# Mutating an antibody Fv against human PPT2

The target is human lysosomal thioesterase PPT2, an enzyme that cleaves fatty acyl thioesters. The site considered here is made largely of loops, with neighboring helices and strands, and mixes charged, polar and nonpolar residues.

Target sequence: SYKPVIVVHGLFDSSYSFRHLLEYINETHPGTVVTVLDLFDGRESLRPLWEQVQGFREAVVPIMAKAPQGVHLICYSQGGLVCRALLSVMDDHNVDSFISLSSPQMGQYGDTDYLKWLFPTSMRSNLYRICYSPWGQEFSICNYWHDPHHDDLYLNASSFLALINGERDHPNATVWRKNFLRVGHLVLIGGPDDGVITPWQSSFFGFYDANETVLEMEEQLVYLRDSFGLKTLLARGAIVRCPMAGISHTAWHSNRTLYETCIEPWLS

Starting Fv: VH: QVQLVQSGAEVKKPGSSVKVSCKASGGTFSNYAISWVRQAPGQGLEYLGYIIPEYGIANYNEKFKGRVTITADKSTSTAYMELSSLRSEDTAVYYCARGSKWFDSTPYYMDVWGQGTMVTVSS VL: DVVMTQSPLSLPVTLGQPASISCRSSQSLVHSDGNTYLYWFQQRPGQSPRRLIYKVSNRDSGVPDRFSGSGSGTDFTLKISRVEAEDVGVYYCMQGTYWPPTFGQGTKLEIK

Co-folded model of the target and the binder:
Amino acid sequence: SYKPVIVVHGLFDSSYSFRHLLEYINETHPGTVVTVLDLFDGRESLRPLWEQVQGFREAVVPIMAKAPQGVHLICYSQGGLVCRALLSVMDDHNVDSFISLSSPQMGQYGDTDYLKWLFPTSMRSNLYRICYSPWGQEFSICNYWHDPHHDDLYLNASSFLALINGERDHPNATVWRKNFLRVGHLVLIGGPDDGVITPWQSSFFGFYDANETVLEMEEQLVYLRDSFGLKTLLARGAIVRCPMAGISHTAWHSNRTLYETCIEPWLS
Amino acid sequence: QVQLVQSGAEVKKPGSSVKVSCKASGGTFSNYAISWVRQAPGQGLEYLGYIIPEYGIANYNEKFKGRVTITADKSTSTAYMELSSLRSEDTAVYYCARGSKWFDSTPYYMDVWGQGTMVTVSS
Amino acid sequence: DVVMTQSPLSLPVTLGQPASISCRSSQSLVHSDGNTYLYWFQQRPGQSPRRLIYKVSNRDSGVPDRFSGSGSGTDFTLKISRVEAEDVGVYYCMQGTYWPPTFGQGTKLEIK
Repeated sequence: SYKPVIVVHGLFDSSYSFRHLLEYINETHPGTVVTVLDLFDGRESLRPLWEQVQGFREAVVPIMAKAPQGVHLICYSQGGLVCRALLSVMDDHNVDSFISLSSPQMGQYGDTDYLKWLFPTSMRSNLYRICYSPWGQEFSICNYWHDPHHDDLYLNASSFLALINGERDHPNATVWRKNFLRVGHLVLIGGPDDGVITPWQSSFFGFYDANETVLEMEEQLVYLRDSFGLKTLLARGAIVRCPMAGISHTAWHSNRTLYETCIEPWLS
Repeated sequence: QVQLVQSGAEVKKPGSSVKVSCKASGGTFSNYAISWVRQAPGQGLEYLGYIIPEYGIANYNEKFKGRVTITADKSTSTAYMELSSLRSEDTAVYYCARGSKWFDSTPYYMDVWGQGTMVTVSS
Repeated sequence: DVVMTQSPLSLPVTLGQPASISCRSSQSLVHSDGNTYLYWFQQRPGQSPRRLIYKVSNRDSGVPDRFSGSGSGTDFTLKISRVEAEDVGVYYCMQGTYWPPTFGQGTKLEIK
């Protein structure tokens, strides 16, 4: 039989968004138990990411306990950051495949409709004034805002991303790295036509330098220092990169070709 | 110095298929997307799709999905475009073009073009 | 699909005079990264297309400085400050912000 699958949704999202993904899994892996976690839906997805991590942790514990041979995580968009933090804080997780579906793993620096809705007069060049304040850090979207032109503010103010990346000293960093390294595979999915994740290479742990040139994962300080285990995972052959063009941000979980190419092989 | 050299002209009957090759020389091949564009006689340009040879991942303009297949052979630095169920409307010059590196922040550049391959579909 | 509309479709020009080609998109081409992926291609008679301008205004290596691109949002322009005989051909705009990439209809530049 197949390992259970746990699905974690993204910003302004809910469990209903994954109906097509559920259908694909049922067709190719019949009998697989799939749980789409129905927490922090809609506007609740704006709550601080550490609150979301705690809530999702409580929900996954009984599922993992009933599956001693392991589980898989499929984590979409913002949900991929929740899942990465989850894997760091749980010393007893049994996740085999962590499938990160177009997630802003190295952060976000882009003007999007989501930002216009939340902060109508802001632009990516000035959002640091909001996001790198104590008030701004109470919003999930600001927890992973990563302005390459204000790196000093990011490093001091980020309550989430700078910590889980090991970019700021934290007493739990060594333990978090050990826990994250327990994952069997890290499957990174994203593409240039996403339209929301900016740069789209954030889904592959790439990000802008100060000149807005994208540096790949292997050029990032967090990789070179192996701050949370990326270099170790890559050396182990545990990182799978699956880019696909032509898919918009809201279509990753409803594209059959994407599922068959990038997700299906990892749902043992 | 990167050059894209395409296979020669073809005359085909309706209902058959055609496979056009595009060989890269003088530069890296696998790090770039290879795009295919066509141009009917006296008409404008139309984007067909691309392949990223490093991963063998291709995507197609929905207009042609089901009839076009794009592949690559990294060992020979050659990309292929196959169009099936040919119609007279498919008579066109087919171009390959080098697109963006898969890890670039910018989408499709098409900075280097092949010489084009004329495909004529007639009964 | 994003529709790209060029005008004029035919452009007869006297040697040495300026030429201007307009391109309009059906929606804003501004990407979430702040860039605008608007390109201009030149196709001389009997030849493959050649890229002239990328990201609205950046000239490719080897493209004469008499060619310039400008515009923002949905409205874009290619200008030739002094048309030379070798500039005869068809000019296309293309957007690369949204899948799939799409081209304008083309503008045929001729010497009158």

HC and LC mark the binder's heavy and light chains, and residues without either label belong to PPT2. Numbering runs sequentially along each chain and follows no antibody scheme. All structures and outcomes here are computed from models of the complex, and none is measured.

## HC Ile57Thr + HC Ser100Arg + HC Lys101Ser

The starting Fv has no reliable placement on PPT2, so its residues have no assignable contacts. What happens when a CDR-H2 isoleucine becomes threonine and a positive charge moves one place along CDR-H3?

Predicted binding stays just as poor. This variant also fails to settle on the target, leaving no contacts to interpret, and the starting design is kept.

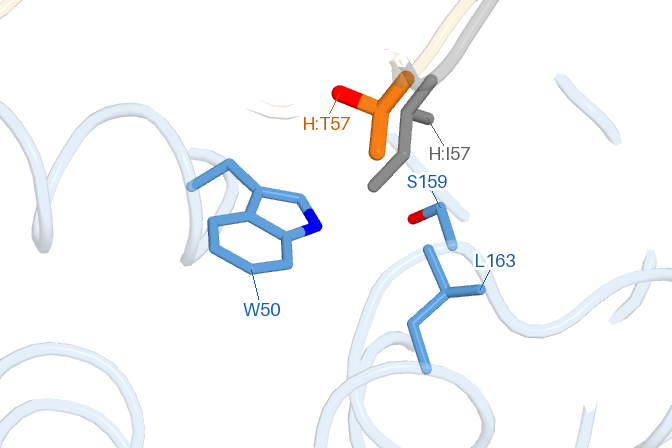
HC Ile57Thr near Trp50, Ser159 and Leu163, with the earlier binder laid onto the new pose, the old side chain gray, the new one orange and target residues blue. In every panel, a dashed line is a polar contact in that particular model; a bond that most other predictions lack is treated as absent in the text.

## HC Ile57Thr + LC His31Arg + LC Tyr98Gln

Again, none of the old residues has a defined partner. How does the same threonine fare alongside mutations in CDR-L1 and CDR-L3?

Predicted affinity rises sharply, making this the best design so far. HC Thr57 hydrogen-bonds to the Pro243 backbone and rests against Pro243 and Met244. LC Arg31 forms a salt bridge with Asp193 and a hydrogen bond to the Pro192 backbone, while LC Gln98 makes no lasting contact. Threonine and arginine may anchor separate target loops, though no mutation is tested alone.

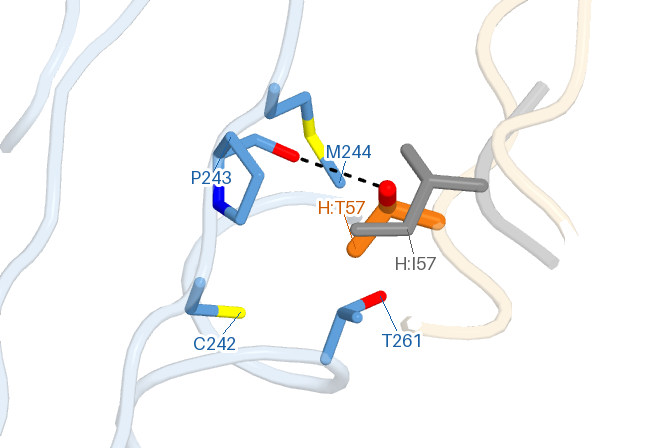
HC Ile57Thr beside Cys242, Pro243, Met244 and Thr261.

## HC Phe103Thr + LC Arg31Val + LC Ser32Met

HC Phe103 lies against Gln201, Val214, Leu215 and Glu216, and its backbone bonds to Gln201. LC Arg31 holds Pro192 and Asp193, while LC Ser32 hydrogen-bonds to Thr198 and, backbone to backbone, to Asp111. What follows from replacing all three?

The modelled interface deteriorates severely, and the Fv no longer has a dependable position. Losing aromatic packing, a salt bridge and a hydroxyl together is probably too much, but their shares cannot be separated.

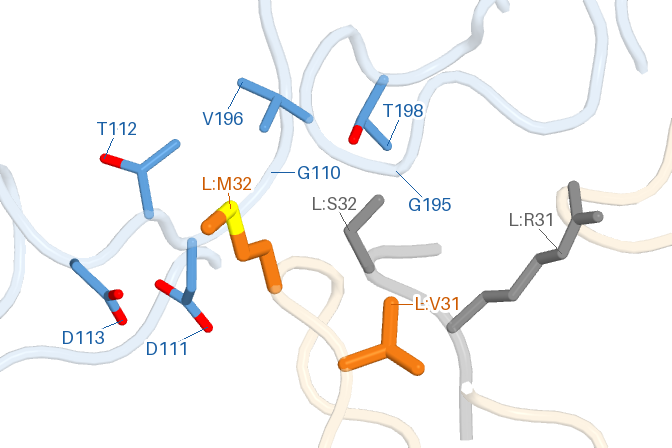
LC Ser32Met and LC Arg31Val with target residues including Asp111, Val196 and Thr198.

## HC Asn59His + LC Arg31His + LC Gln98Tyr

HC Asn59 hydrogen-bonds to the Ala245 backbone, LC Arg31 pairs with Asp193, and LC Gln98 has no regular partner. What if HC position 59 takes histidine while both LC positions revert?

Predicted binding is weaker. HC His59 keeps the backbone bond and adds packing against Met244 and Gly246. LC His31 hydrogen-bonds to Pro192 and Asp193 but forms no salt bridge, and LC Ser32 loses its bonds to Asp111 and Thr198. The LC losses seem to outweigh the added packing.

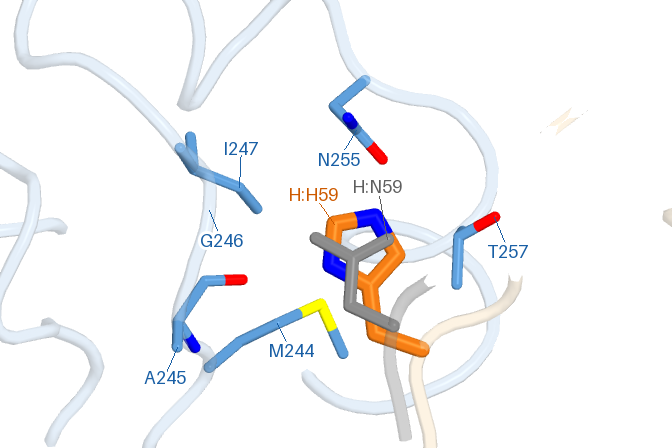
HC Asn59His with target residues including Met244, Ala245 and Gly246.

## HC Thr57Val + LC Arg31His + LC Gln98Tyr

HC Thr57 touches Met244 and bonds to the Pro243 backbone. How does valine, similar in shape but without a hydroxyl, do with the same LC reversions?

The calculation strongly disfavors this variant, and no reliable pose emerges. Valine's side chain cannot hydrogen-bond, which may matter especially when the LC arginine is also gone.

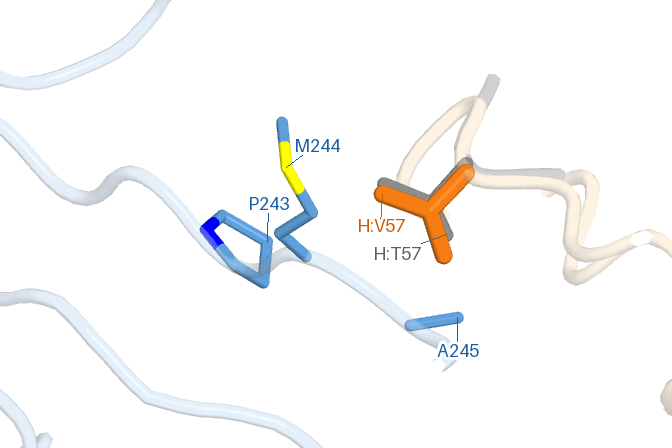
HC Thr57Val near Pro243, Met244 and Ala245, with the earlier binder laid onto the new pose.

## HC Asp104Gly + LC Arg31His + LC Gln98Tyr

HC Asp104 only grazes Trp200 and Gln201. What comes of removing its side chain, again with both LC reversions?

Predicted affinity falls steeply. HC Gly104 just brushes Gln201, and HC Phe103 loses contact with Val214. LC His31 bonds to Pro192 but not Asp193, which LC Tyr98 scarcely reaches. Glycine may loosen CDR-H3, compounding the loss of the salt bridge.

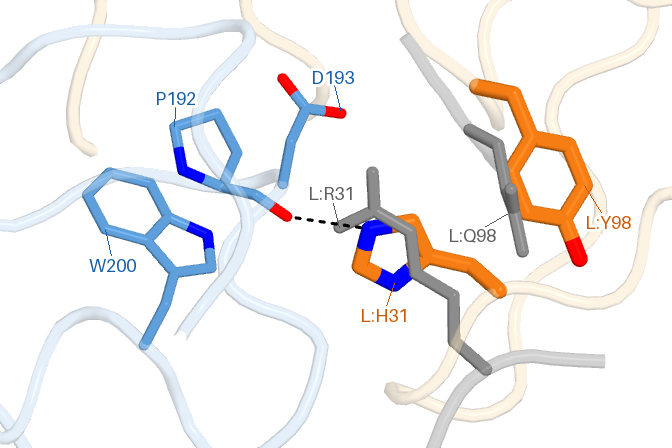
LC Arg31His and LC Gln98Tyr beside Pro192, Asp193 and Trp200.

## HC Asn31Ser + LC Arg31His + LC Gln98Tyr

HC Asn31, in CDR-H1, has no consistent contact with PPT2. What is the effect of serine there, combined with the two LC reversions?

The combination is expected to hurt greatly. HC Ser31 finds no partner either. LC His31 keeps the Pro192 bond without the salt bridge, LC Ser32 loses its hydrogen bonds, and HC Ile52 comes away from Pro243. Every variant with this pair of reversions has lost ground, which suggests that the arginine matters.

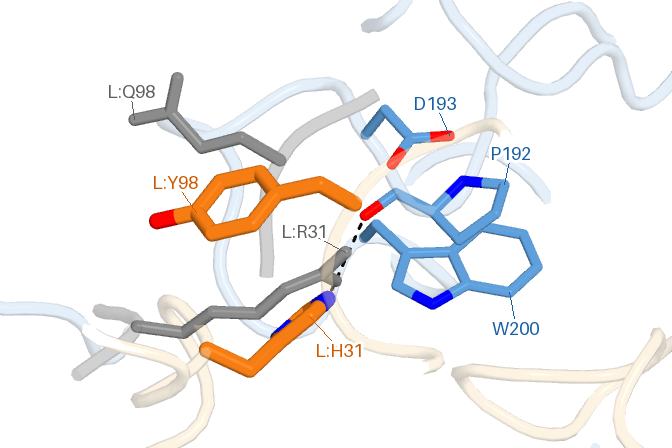
LC Arg31His and LC Gln98Tyr with Pro192, Asp193 and Trp200.

## HC Ala33Tyr + HC Tyr109Gly + LC Gln98Tyr

None of these three residues steadily touches the target. What happens when CDR-H1 gains a tyrosine, CDR-H3 loses one and CDR-L3 recovers its own?

The modelled interface improves, and this becomes the best design so far. HC Tyr33 packs against Ala245, as HC Tyr108 now does too. HC Gly109 has no stable contact, and LC Tyr98 only skims Asp193. Better packing around Ala245 is a plausible cause. LC Tyr98 appears tolerable, pointing further to the arginine's removal in the earlier losses.

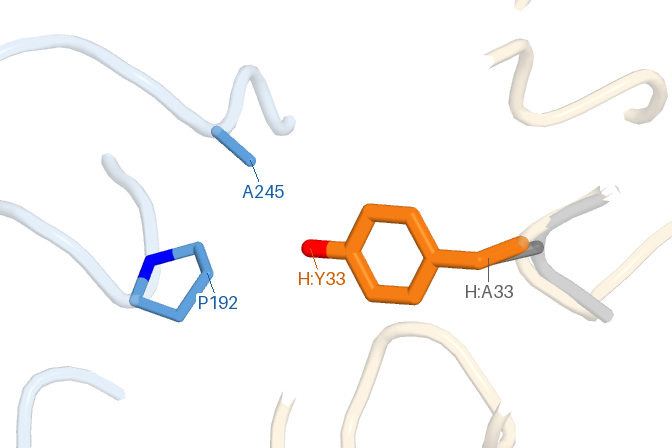
HC Ala33Tyr beside Pro192 and Ala245.

## HC Gly109Tyr + LC Asp33Ser

HC Gly109 lacks a target partner, while LC Asp33 bonds through its backbone to Arg124. How does restoring the tyrosine and removing the acid turn out?

Predicted binding is slightly weaker. LC Ser33 keeps the backbone bond and HC Tyr109 makes no steady contact, but LC Ser32 stops packing against Thr198. Either the added bulk or the loss of negative charge near Arg124 could be responsible.

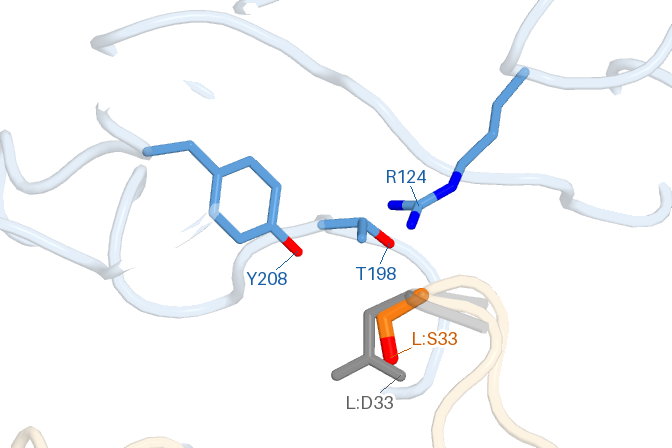
LC Asp33Ser near Arg124, Thr198 and Tyr208.

## HC Gly99Thr + HC Gly109Ala + HC Val112Ile

These CDR-H3 residues make no sustained contact with PPT2. Does enlarging each a little matter?

Predicted affinity is about unchanged, and the mutations are not kept. The new residues also stay off the target. HC Tyr33 gains packing against Pro192, while contacts lapse between HC Thr57 and Pro243 (packing), HC Ser105 and Gln201, and HC Tyr108 and Ala245. These shifts may be minor or may offset each other.

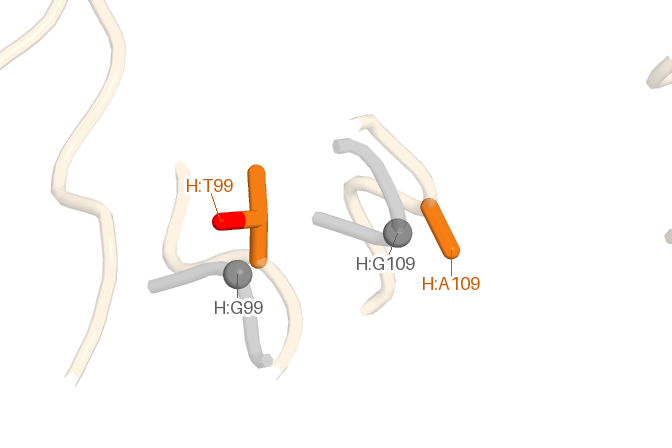
HC Gly99Thr and HC Gly109Ala, with no target residue near enough to draw.

## LC Asp33Lys

LC Asp33 contacts Arg124 through its own backbone. What does reversing the side chain's charge do?

The calculation disfavors it. LC Lys33 forms a salt bridge with Glu212 but also lies against Arg124, bringing like charges together. The backbone bond disappears, LC Arg31 switches its hydrogen bond from the Pro192 backbone to that of Asp193, and HC Tyr108 loses its packing against Asp193. Repulsion and extra length probably cost more than the new bridge returns.

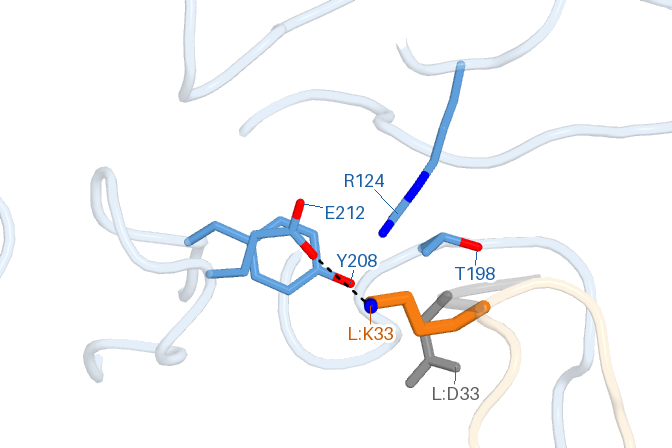
LC Asp33Lys among Arg124, Thr198, Tyr208 and Glu212.

## HC Gly99Thr + HC Met110Phe

Neither of these residues near the base of CDR-H3 steadily meets the target. What results from making both bulkier?

The pair is expected to help slightly and is carried into the best design so far. Neither new residue engages PPT2, and HC Ser105 loses its bond to Gln201 while HC Tyr108 leaves Ala245. The contacts do not explain the gain, although firmer support within the Fv is possible.

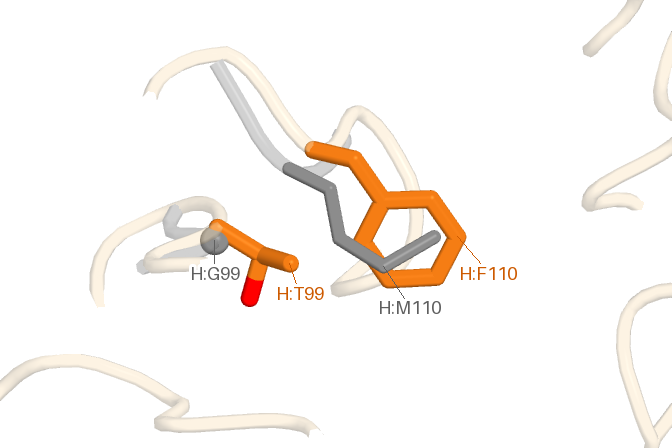
HC Gly99Thr and HC Met110Phe, with no target residue close enough to show.

## HC Tyr50Lys

HC Tyr50, in CDR-H2, sits against Ala245 and hydrogen-bonds to its backbone. How does lysine compare?

Predicted binding is far weaker. HC Lys50 still touches Ala245, and HC Asn59 gains packing there, but the tyrosine's hydrogen bond is gone. Packing is also lost between HC Tyr33 and Ala245, HC Thr57 and Pro243, and HC Trp102 and Arg241. The rigid ring likely positions both its hydroxyl and its neighbors in a way that flexible, charged lysine cannot.

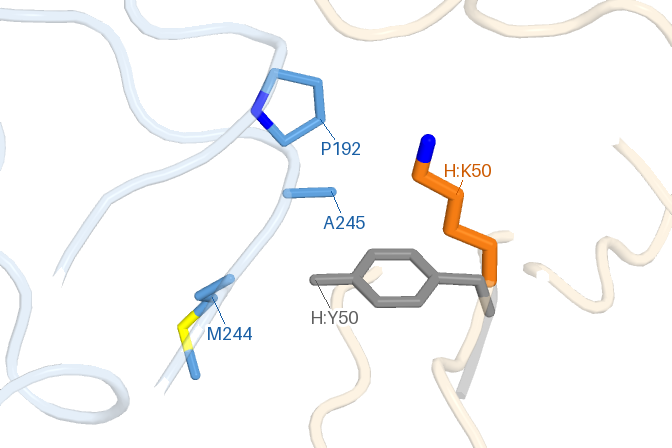
HC Tyr50Lys beside Pro192, Met244 and Ala245.

## LC Asp33Gln

LC Asp33 still makes its backbone bond to Arg124. What about a longer, neutral side chain here?

Predicted affinity falls. LC Gln33 hydrogen-bonds to Arg124 and packs against it and Thr198, but LC Ser32 loses its bonds to Asp111 and Thr198. HC Thr57 also trades Met244 for Cys242 and Thr261. Together with the serine and lysine variants, this suggests that a short acid suits Arg124 while leaving CDR-L1 undisturbed.

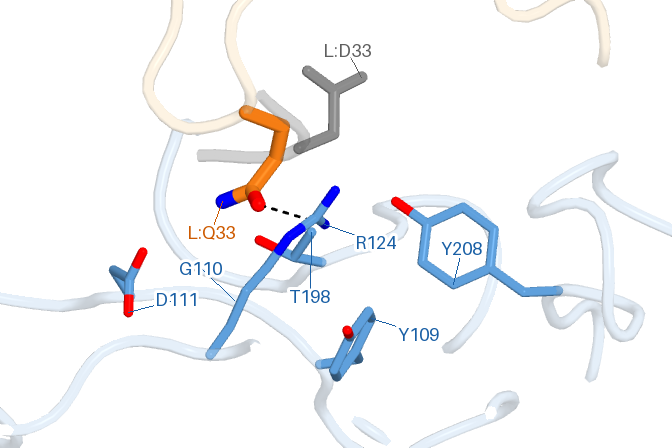
LC Asp33Gln with target residues including Asp111, Arg124 and Thr198.

## The resulting design and what PPT2 asks of a binder

The best design overall carries HC Ala33Tyr + HC Ile57Thr + HC Gly99Thr + HC Tyr109Gly + HC Met110Phe + LC His31Arg. Its interface is confidently modelled, and its predicted binding is far stronger than the starting Fv's.

Final Fv: VH: QVQLVQSGAEVKKPGSSVKVSCKASGGTFSNYYISWVRQAPGQGLEYLGYIIPEYGTANYNEKFKGRVTITADKSTSTAYMELSSLRSEDTAVYYCARTSKWFDSTPYGFDVWGQGTMVTVSS VL: DVVMTQSPLSLPVTLGQPASISCRSSQSLVRSDGNTYLYWFQQRPGQSPRRLIYKVSNRDSGVPDRFSGSGSGTDFTLKISRVEAEDVGVYYCMQGTYWPPTFGQGTKLEIK

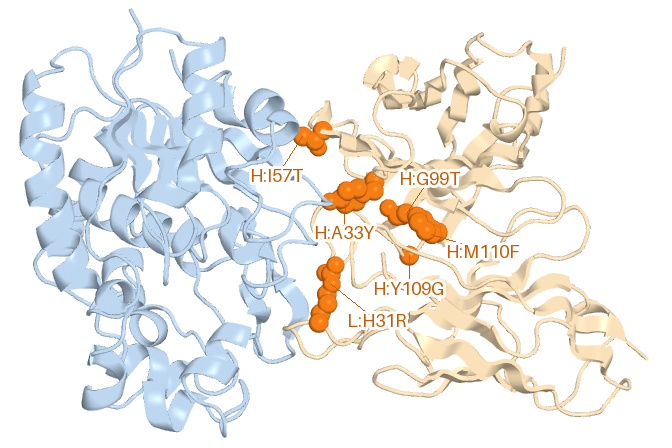
The whole final complex, with PPT2 pale blue, the binder pale orange and side chains that differ from the start as orange spheres.

Along Pro243 to Ala245, the predictions favor side chains that hydrogen-bond to the target backbone: HC Tyr50, HC Thr57 and HC Asn59, with HC Tyr33, HC Ile52 and HC Tyr55 packing alongside. The favored designs also keep large aromatics in CDR-H3, where HC Trp102 meets Trp200, Phe204, Arg241 and Pro243, and HC Phe103 covers Gln201 and Val214 to Glu216.

At Asp193, the predictions favor the positive charge of LC Arg31, accompanied by HC Tyr108 and LC Trp99. Next to the arginine they prefer short polar residues, with LC Ser32 facing Asp111 and Thr198 and acidic LC Asp33 near Arg124.

They disfavor lysine at HC position 50, lysine or glutamine at LC position 33, and the combinations that remove LC Arg31. Added contacts are generally not expected to help when they come at the expense of the Asp193 salt bridge or the hydrogen bonds of CDR-L1.